A binder for the peptide methionine sulfoxide reductase MsrB faced a chemically mixed site, built mostly from loops. Aromatic and sulfur-containing side chains offered surface to bury, but they lay among charged groups that would need partners if shielded from water. The starting design was a helical minibinder of 85 residues.

Target sequence: MTYPLHKTDDEWRALLADKQAEPGAYEVTRHAATERPFTGKYESHWQDGRYRCVCCGAQLFESGTKFDAGCGWPSFSQALPGAVRETVDRSHGMVRTETTCAQCGAHLGHVFEDGPAPTGLRYCMNSAALDFEPR

Starting binder sequence: DDEVEFLRLIENLFRKVESYLEELEEDEENGEDIDERDFRELLEYFDELAFIIPFYSGTYPEYYRRLRRFHKRIEKLEKYMKRRR

This is the structural model for those sequences.
């Protein structure tokens, strides 16, 4: 996989530390760790604004597409056009669709087809991969 | 039938998490210290459920409600353990 924005592991680690990203951000975004459900700072967050990639700052989701899926992670019915890439993930003996930031390849979470109309999509995201920008 | 096998696995995991919770909640009710090893094992089974349930969330939305209830109980135990330190 190649992404337009490329940095080394050390550069990403330093960048995240410099911007004071939460402790799990590096492991989630660069090593595909998943935060425990119901613990993320954006799980119950409903302020109007935009969600950006914690690594590169690219805009990913508008608050207007956020919905309460009851699943323990912040969930969105739609990503901004071209904001994420979707890749088949066969880890743990299961088939899921991984979502990554289209600019820098940060692991964000997974997308499922059990979301609300009209998209039918549920982008289930790790809070640690996101920065919120209030409107 | 692969679905039937997964449903059995999920229900067995629910039972295991419930069993750990009941044991540790009894300790809490009796004012006793909670064994940190037992709490870690509880969290490991909870995490296993949390990994599996999203694959079935559209078909079985009640699983998320059950998982959320477990999380609330875990949170209470965690606060109890923290206060005793």
């Amino acid at each position: 996989m190649t992404y337009p924005l490329h940095k080394t592991d050390d550069e990403w680690r330093a960048l995240l530390a410099d911007k004071q990203a939460e402790p799990g951000a590096y492991e989630v975004t660069r090593h595909a760790a998943t935060e425990r459900p119901f613990t993320g700072k954006y799980e119950s967050h409903w302020q109007d604004g935009r969600y950006r990639c914690v690594c590169c700052g690219a805009q990913l989701f508008e608050s207007g597409t956020k919905f309460d899926a009851g699943c323990g992670w912040p969930s969105f019915s739609q990503a901004l056009p071209g904001a994420v890439r979707e890749t088949v993930d066969r880890s743990h003996g299961m088939v899921r669709t991984e979502t990554t930031c289209a600019q820098c390849g940060a692991h964000l979470g997974h997308v499922f087809e059990d979301g609300p109309a009209p998209t039918g999509l549920r982008y289930c995201m790790n809070s640690a991969a996101l920065d919120f920008e209030p409107r | 039938d692969d679905e039937v096998e997964f449903l059995r696995l999920i229900e067995n995991l629910f039972r295991k998490v419930e069993s750990y919770l009941e044991e540790l909640e009894e300790d809490e009710e009796n004012g006793e210290d909670i064994d940190e090893r037992d709490f870690r094992e509880l969290l490991e089974y909870f995490d296993e459920l949390a990994f599996i349930i999203p694959f079935y969330s559209g078909t079985y939305p009640e699983y998320y409600r059950r998982l959320r209830r477990f999380h609330k109980r875990i949170e209470k135990l965690e606060k109890y353990m923290k206060r005793r330190r």

All structures and binding effects described here were inferred by computation, not observed in experiments. Changes were made only in the binder, and the residues named as their contact partners belong to MsrB.

## Step 1: positions 47 and 55

Asp47Tyr replaced a residue of the binder's second helix that formed a salt bridge with Arg36, and Phe55Met replaced a loop residue resting against Met94 and Arg96. The pair was computed to be unfavorable. The variant could not be placed reliably on the target, so loss of the charge pair was only a possible explanation.

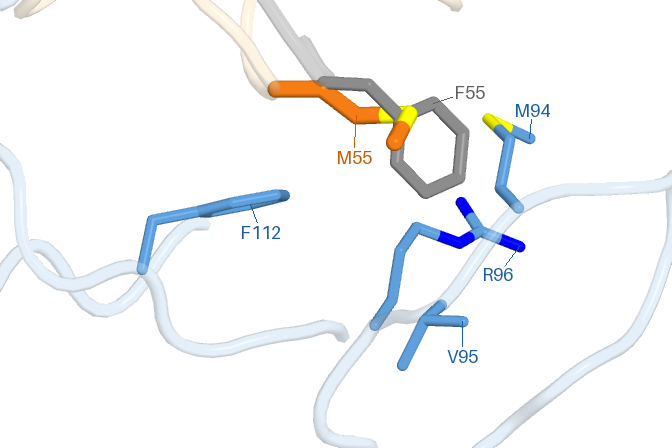
Phe55Met is shown with the old side chain in gray, the new one in orange, and target Met94, Arg96 and Phe112 in blue. Dashes in these pictures mark polar contacts in a single prediction; some don't hold up in repeat predictions, and the text doesn't count them.

## Step 2: positions 54 and 68

Pro54Trp enlarged a residue lying against Trp73 and Phe112 at the end of the second helix. In the third helix, Arg68Lys altered a side chain that touched Phe38 and paired with target Glu43. Together they were computed to be unfavorable. No dependable complex emerged, perhaps because tryptophan was too bulky for the proline's place.

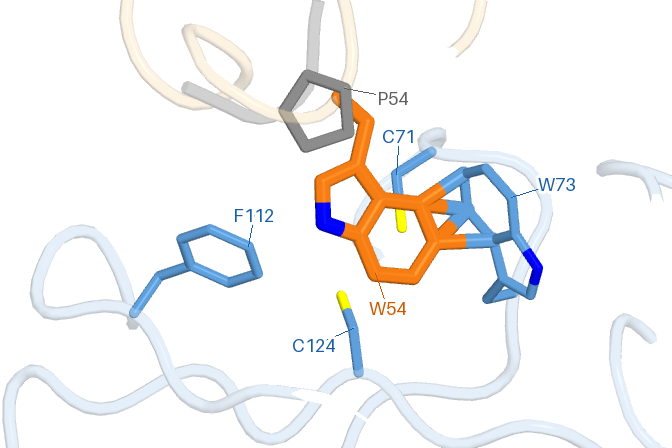
Pro54Trp is shown beside target Trp73 and Phe112.

## Step 3: positions 64 and 71

Tyr64Leu and His71Ala removed two rings from the third helix, the first covering Gly70 and Cys71, the second meeting Phe38. The computed effect was unfavorable. The binding geometry was uncertain, but smaller side chains may have left these loops poorly covered.

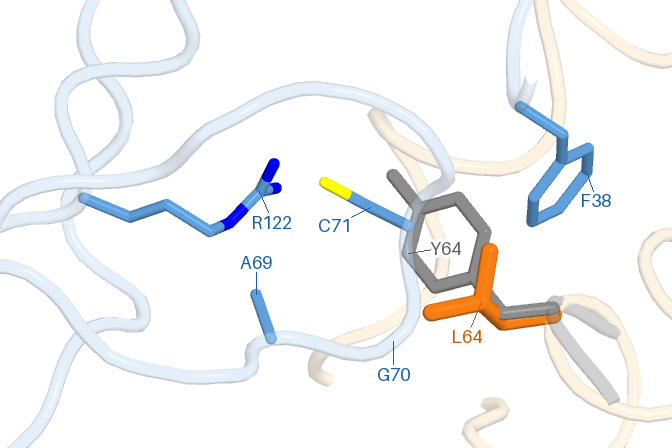
Tyr64Leu is overlaid on the earlier pose near target Gly70, Cys71 and Arg122.

## Step 4: positions 47 and 52

Asp47Ser removed the charge facing Arg36, while Ile52Leu reshaped a second-helix side chain that only grazed Met94. The result was computed to be about neutral, and the starting design was retained. Ser47 scarcely reached Arg36, but binder Glu78 took up a salt bridge with it and Leu52 settled against Met94, plausibly offsetting the loss.

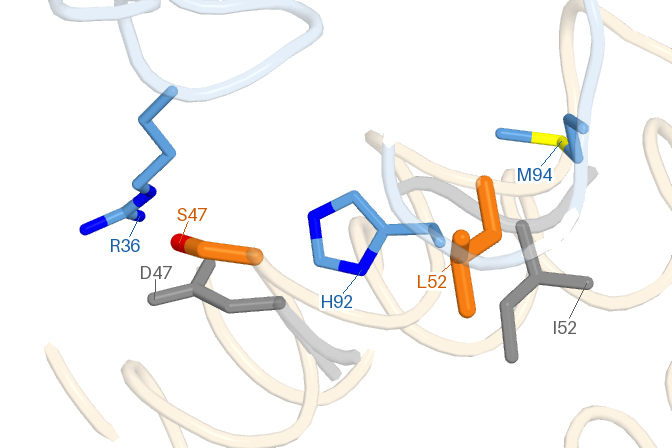
Ile52Leu and Asp47Ser appear with target Arg36, His92 and Met94.

## Step 5: positions 47 and 54

Asp47Trp and Pro54Leu put larger, hydrophobic groups at the salt bridge with Arg36 and the contact with Trp73 and Phe112. This combination was computed to be unfavorable and gave no trustworthy bound structure. Lost charge pairing or crowding could have contributed.

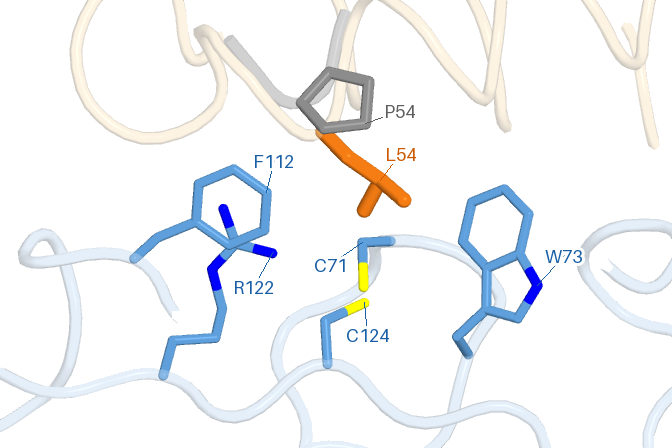
Pro54Leu appears among target Trp73, Phe112 and Arg122.

## Step 6: positions 50 and 57

Ala50Glu changed a second-helix residue lying against Pro37, and Ser57Glu changed a loop residue hydrogen-bonded to Asp114 and Arg122. Adding the two acids was computed to be unfavorable. The binder's placement was unresolved, though glutamate might have crowded Pro37 or repelled Asp114.

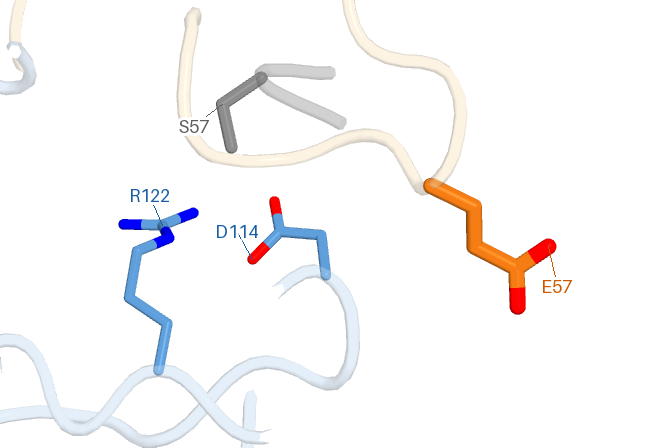
Ser57Glu is overlaid on the earlier pose beside target Asp114 and Arg122.

## Step 7: positions 51 and 57

Phe51Ile replaced a second-helix ring that merely brushed Thr34 and Met94, and Ser57Gly removed the serine bonded to Asp114 and Arg122. These changes were computed to be favorable, giving a new best design so far. Ile51 lay against His92, while Gly57 kept little contact with Asp114. Binder Ala50 now reached Trp73, and binder Pro54 made a backbone hydrogen bond to Arg122. The smaller side chains may have let the helix seat more closely, although neither could be credited alone.

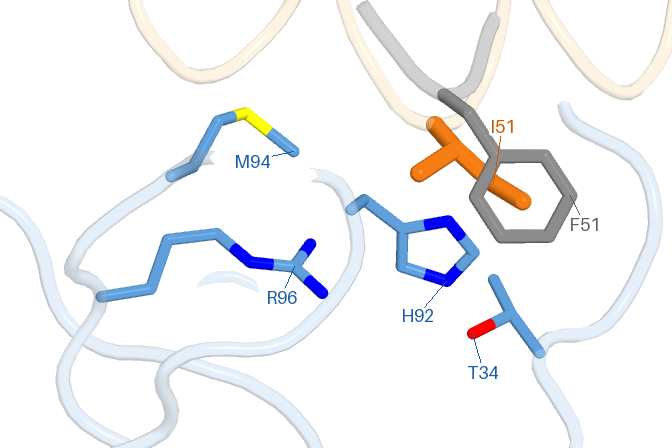
Phe51Ile is shown with target Thr34, His92 and Met94.

## Step 8: positions 55 and 71

Phe55Asp exchanged the ring on Met94 and Arg96 for an acid, and His71Tyr enlarged the ring on Phe38. Predicted binding was essentially unchanged, and neither change was kept. Asp55 met Phe112, Tyr71 spanned Phe38 and Thr39, and binder Ile52 gained contact with Met94. These gains may have balanced the loss of the phenylalanine.

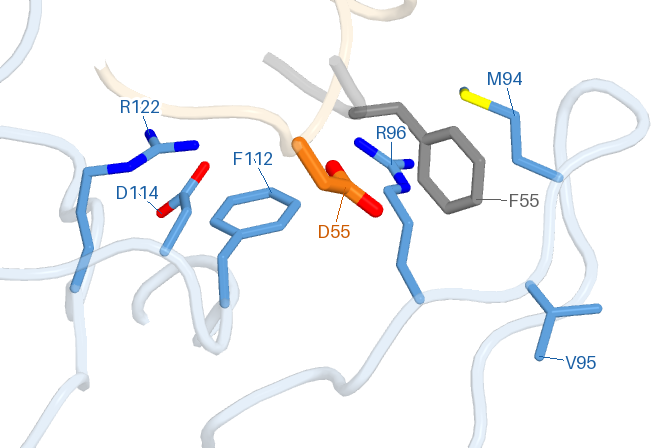
Phe55Asp appears near target Met94, Arg96 and Phe112.

## Step 9: positions 50 and 68

Ala50Leu added bulk against Pro37 and Trp73, while Arg68Tyr replaced the partner of target Phe38 and Glu43. The pair was computed to be strongly unfavorable, with no reliable docked arrangement. Leucine may have wedged the helix away from the target, and tyrosine could not supply the salt bridge.

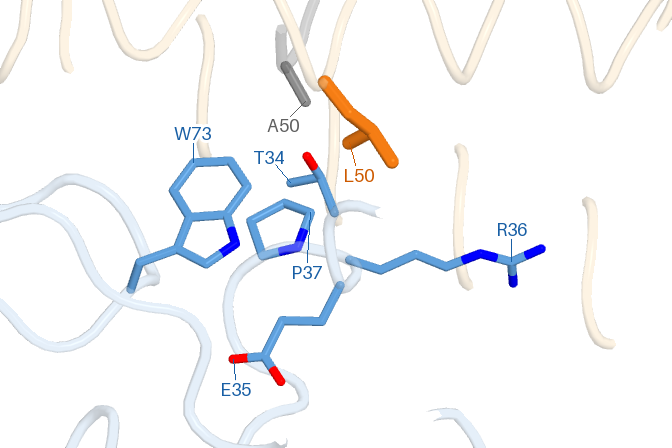
Ala50Leu is shown with target Arg36, Pro37 and Trp73.

## Step 10: positions 64 and 68

Tyr64Leu removed a tyrosine that covered Gly70 and Cys71 and by now also hydrogen-bonded to Arg122. Arg68Ser shortened the side chain reaching Phe38 and target Glu43. The computed outcome was markedly unfavorable, and the complex was poorly defined. Both variants carrying Leu64 had lost ground, suggesting a role for the tyrosine, though it was never changed alone.

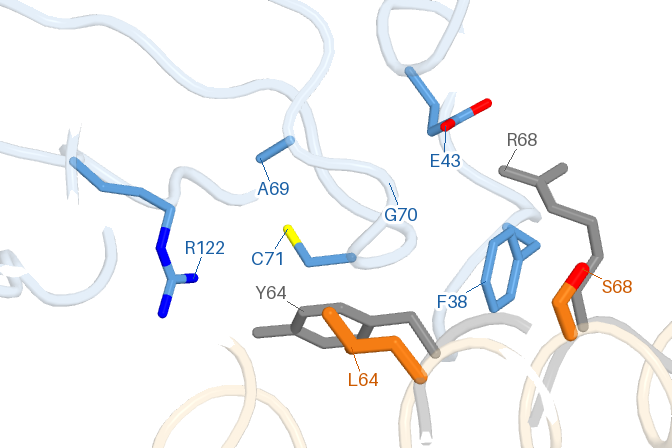
Tyr64Leu and Arg68Ser appear with target Phe38, Glu43, Gly70 and Cys71.

## Step 11: positions 55 and 71

Phe55Gly deleted the side chain on Met94 and Arg96, and His71Met replaced the ring on Phe38 with a flexible chain. This variant was computed to be favorable and became the best design so far. Met71 stretched across Arg36, Phe38 and Thr39, Gly55 only skimmed Phe112, and binder Ile52 came against Met94. Methionine may have followed the target loop better than histidine had, while the ring at position 55 appeared dispensable.

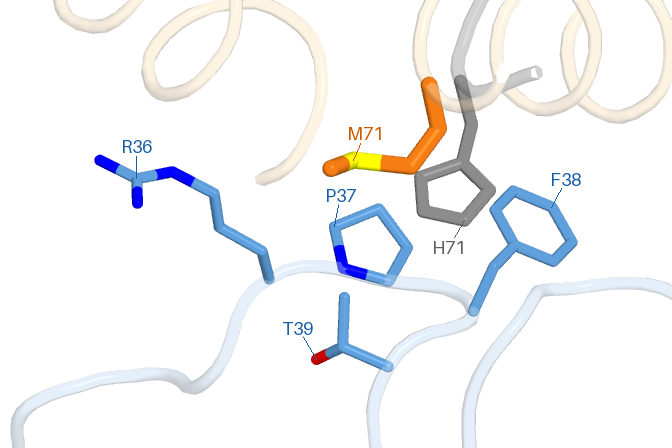
His71Met is shown alongside target Arg36, Phe38 and Thr39.

## Step 12: positions 43, 52 and 75

Leu43Glu and Ile52Lys placed charges at second-helix positions that touched Arg36 and Met94, respectively. Glu75Asn altered a third-helix residue in marginal contact with Thr39. The three were computed to be unfavorable. Binder Glu43 formed a salt bridge with Arg36, and Lys52 hydrogen-bonded to the His92 backbone while still touching Met94, but Asn75 had no lasting partner. Binder Ala50 lost Trp73 and binder Met71 lost Thr39, so the new polar bonds apparently did not repay the lost packing.

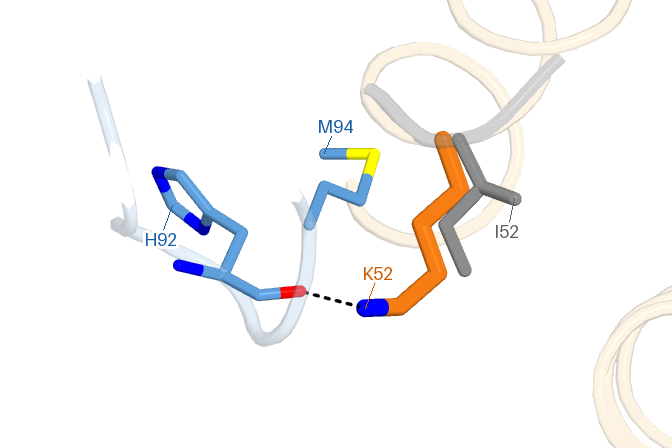
Ile52Lys appears beside target His92 and Met94.

## Step 13: positions 54 and 67

Pro54Ser replaced the proline that met Trp73 and Phe112 and bonded to Arg122. Leu67Phe enlarged a third-helix residue by then only lightly touching Phe38. The effect was computed to be strongly unfavorable. Ser54 retained Trp73 and Arg122 but lost Phe112, Phe67 pressed against Pro37 and Phe38, and binder Glu48 engaged His92. However, binder Phe46, Ala50 and Met71 lost Pro37, Trp73 and Thr39, respectively. The new ring may have made its contacts by displacing its neighbors.

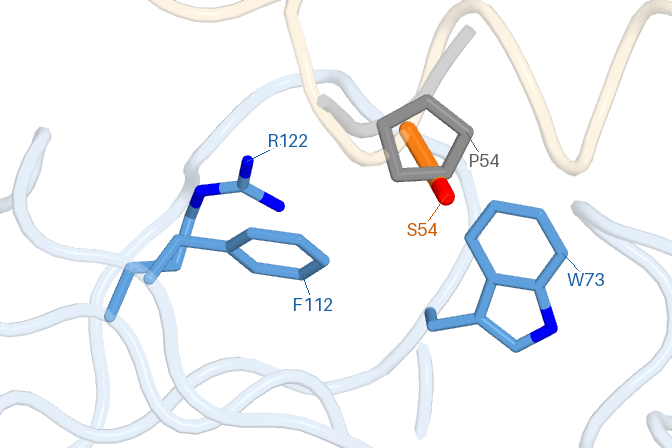
Pro54Ser is shown with target Trp73, Phe112 and Arg122.

## Step 14: positions 54 and 68

Pro54Ser, at the contact with Trp73, Phe112 and Arg122, was next combined with Arg68Lys, at the contact with target Phe38 and Glu43. The combination was computed to be favorable, and both changes were carried forward. Ser54 kept Trp73 and the backbone bond to Arg122, while Lys68 kept Phe38 without the salt bridge. Binder Glu48 hydrogen-bonded to His92 and binder Ile51 reached Thr34, perhaps explaining the gain. The comparison also pointed to Leu67Phe as the likely liability in step 13.

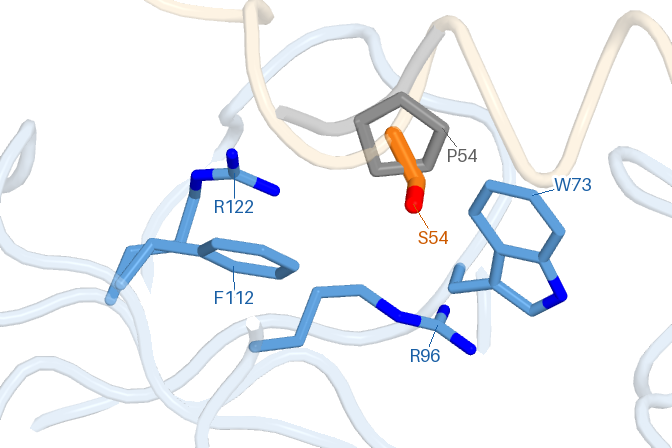
Pro54Ser appears among target Trp73, Arg96, Phe112 and Arg122.

## Step 15: positions 47 and 75

Asp47Asn neutralized the partner of Arg36, and Glu75Asn changed a residue with no persistent target contact. Removing these charges was computed to be unfavorable. Asn47 only grazed Arg36 and Pro37, and Asn75 remained unengaged. Binder Glu78 paired with Arg36, as in step 4, but here that substitute apparently fell short.

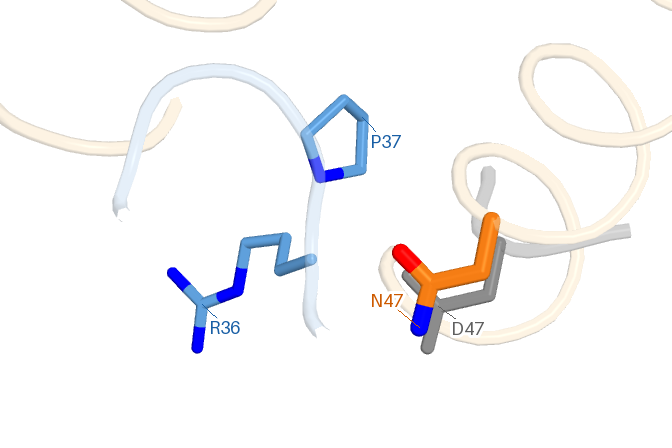
Asp47Asn is shown beside target Arg36 and Pro37.

## Step 16: positions 15, 50 and 52

Arg15Glu reversed a first-helix charge that had no stable target partner. Ala50Gly removed the methyl group against Pro37 and Trp73, and Ile52Lys replaced the side chain on Met94. The set was computed to be favorable and was kept. Glu15 stayed out of contact, Gly50 lightly touched Pro37 and Trp73, and Lys52 hydrogen-bonded to the His92 backbone. Binder Gly57 gained a backbone bond to Asp114, and binder Leu67 settled onto Pro37 and Phe38. Glycine may have permitted a closer approach, but the changes were not separated, and contacts could not explain any contribution from Glu15.

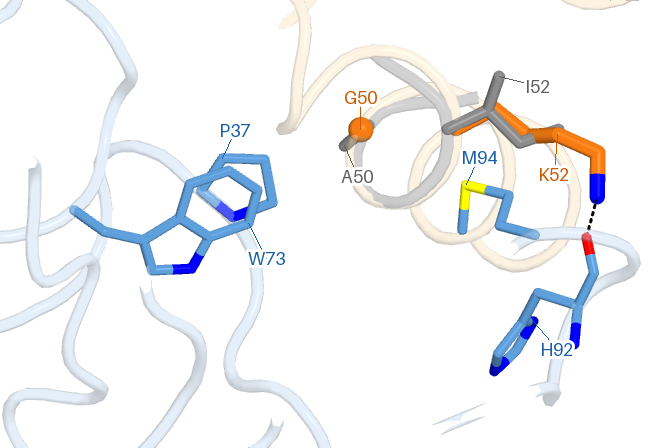
Ala50Gly and Ile52Lys appear with target Pro37, Trp73, His92 and Met94.

## What the predictions favored

Step 16 gave the best design overall, predicted to bind far better than the start. It carried Arg15Glu, Ala50Gly, Phe51Ile, Ile52Lys, Pro54Ser, Phe55Gly, Ser57Gly, Arg68Lys and His71Met.

Final binder sequence: DDEVEFLRLIENLFEKVESYLEELEEDEENGEDIDERDFRELLEYFDELGIKISGYGGTYPEYYRRLKRFMKRIEKLEKYMKRRR

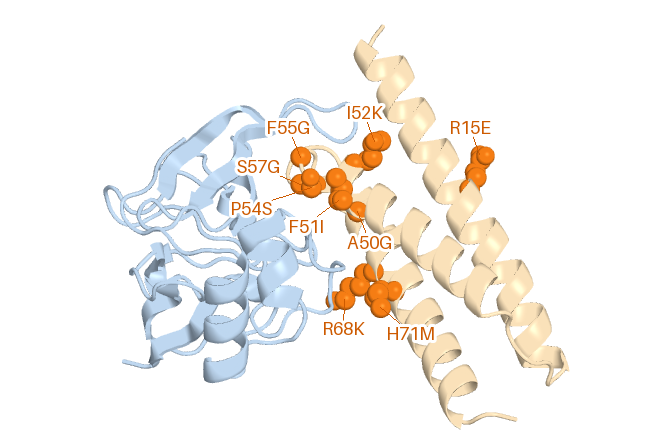
The final complex is shown with the target in pale blue, the binder in pale orange, and side chains differing from the start as orange spheres.

The predictions favored broad coverage of the target loop from Arg36 to Thr39. Binder Leu43, Phe46, Leu67, flexible Met71 and the chain of Lys68 supplied nonpolar surface, while Asp47 supplied an acid for Arg36. Binder Tyr64 laid a ring over Gly70 and Cys71, and binder Phe6 met Met94. Target His92 was held by aliphatic Ile51 and hydrogen bonds from Glu48 and Lys52. Small residues were favored at binder positions 50, 54, 55 and 57, with backbone bonds from 54 to Arg122 and from 57 to Asp114.

The predictions argued against added bulk at positions 50, 54 and 67, against losing Tyr64, and against removing the charge at 47 without compensation. Because every step combined changes, each of these preferences remained an inference.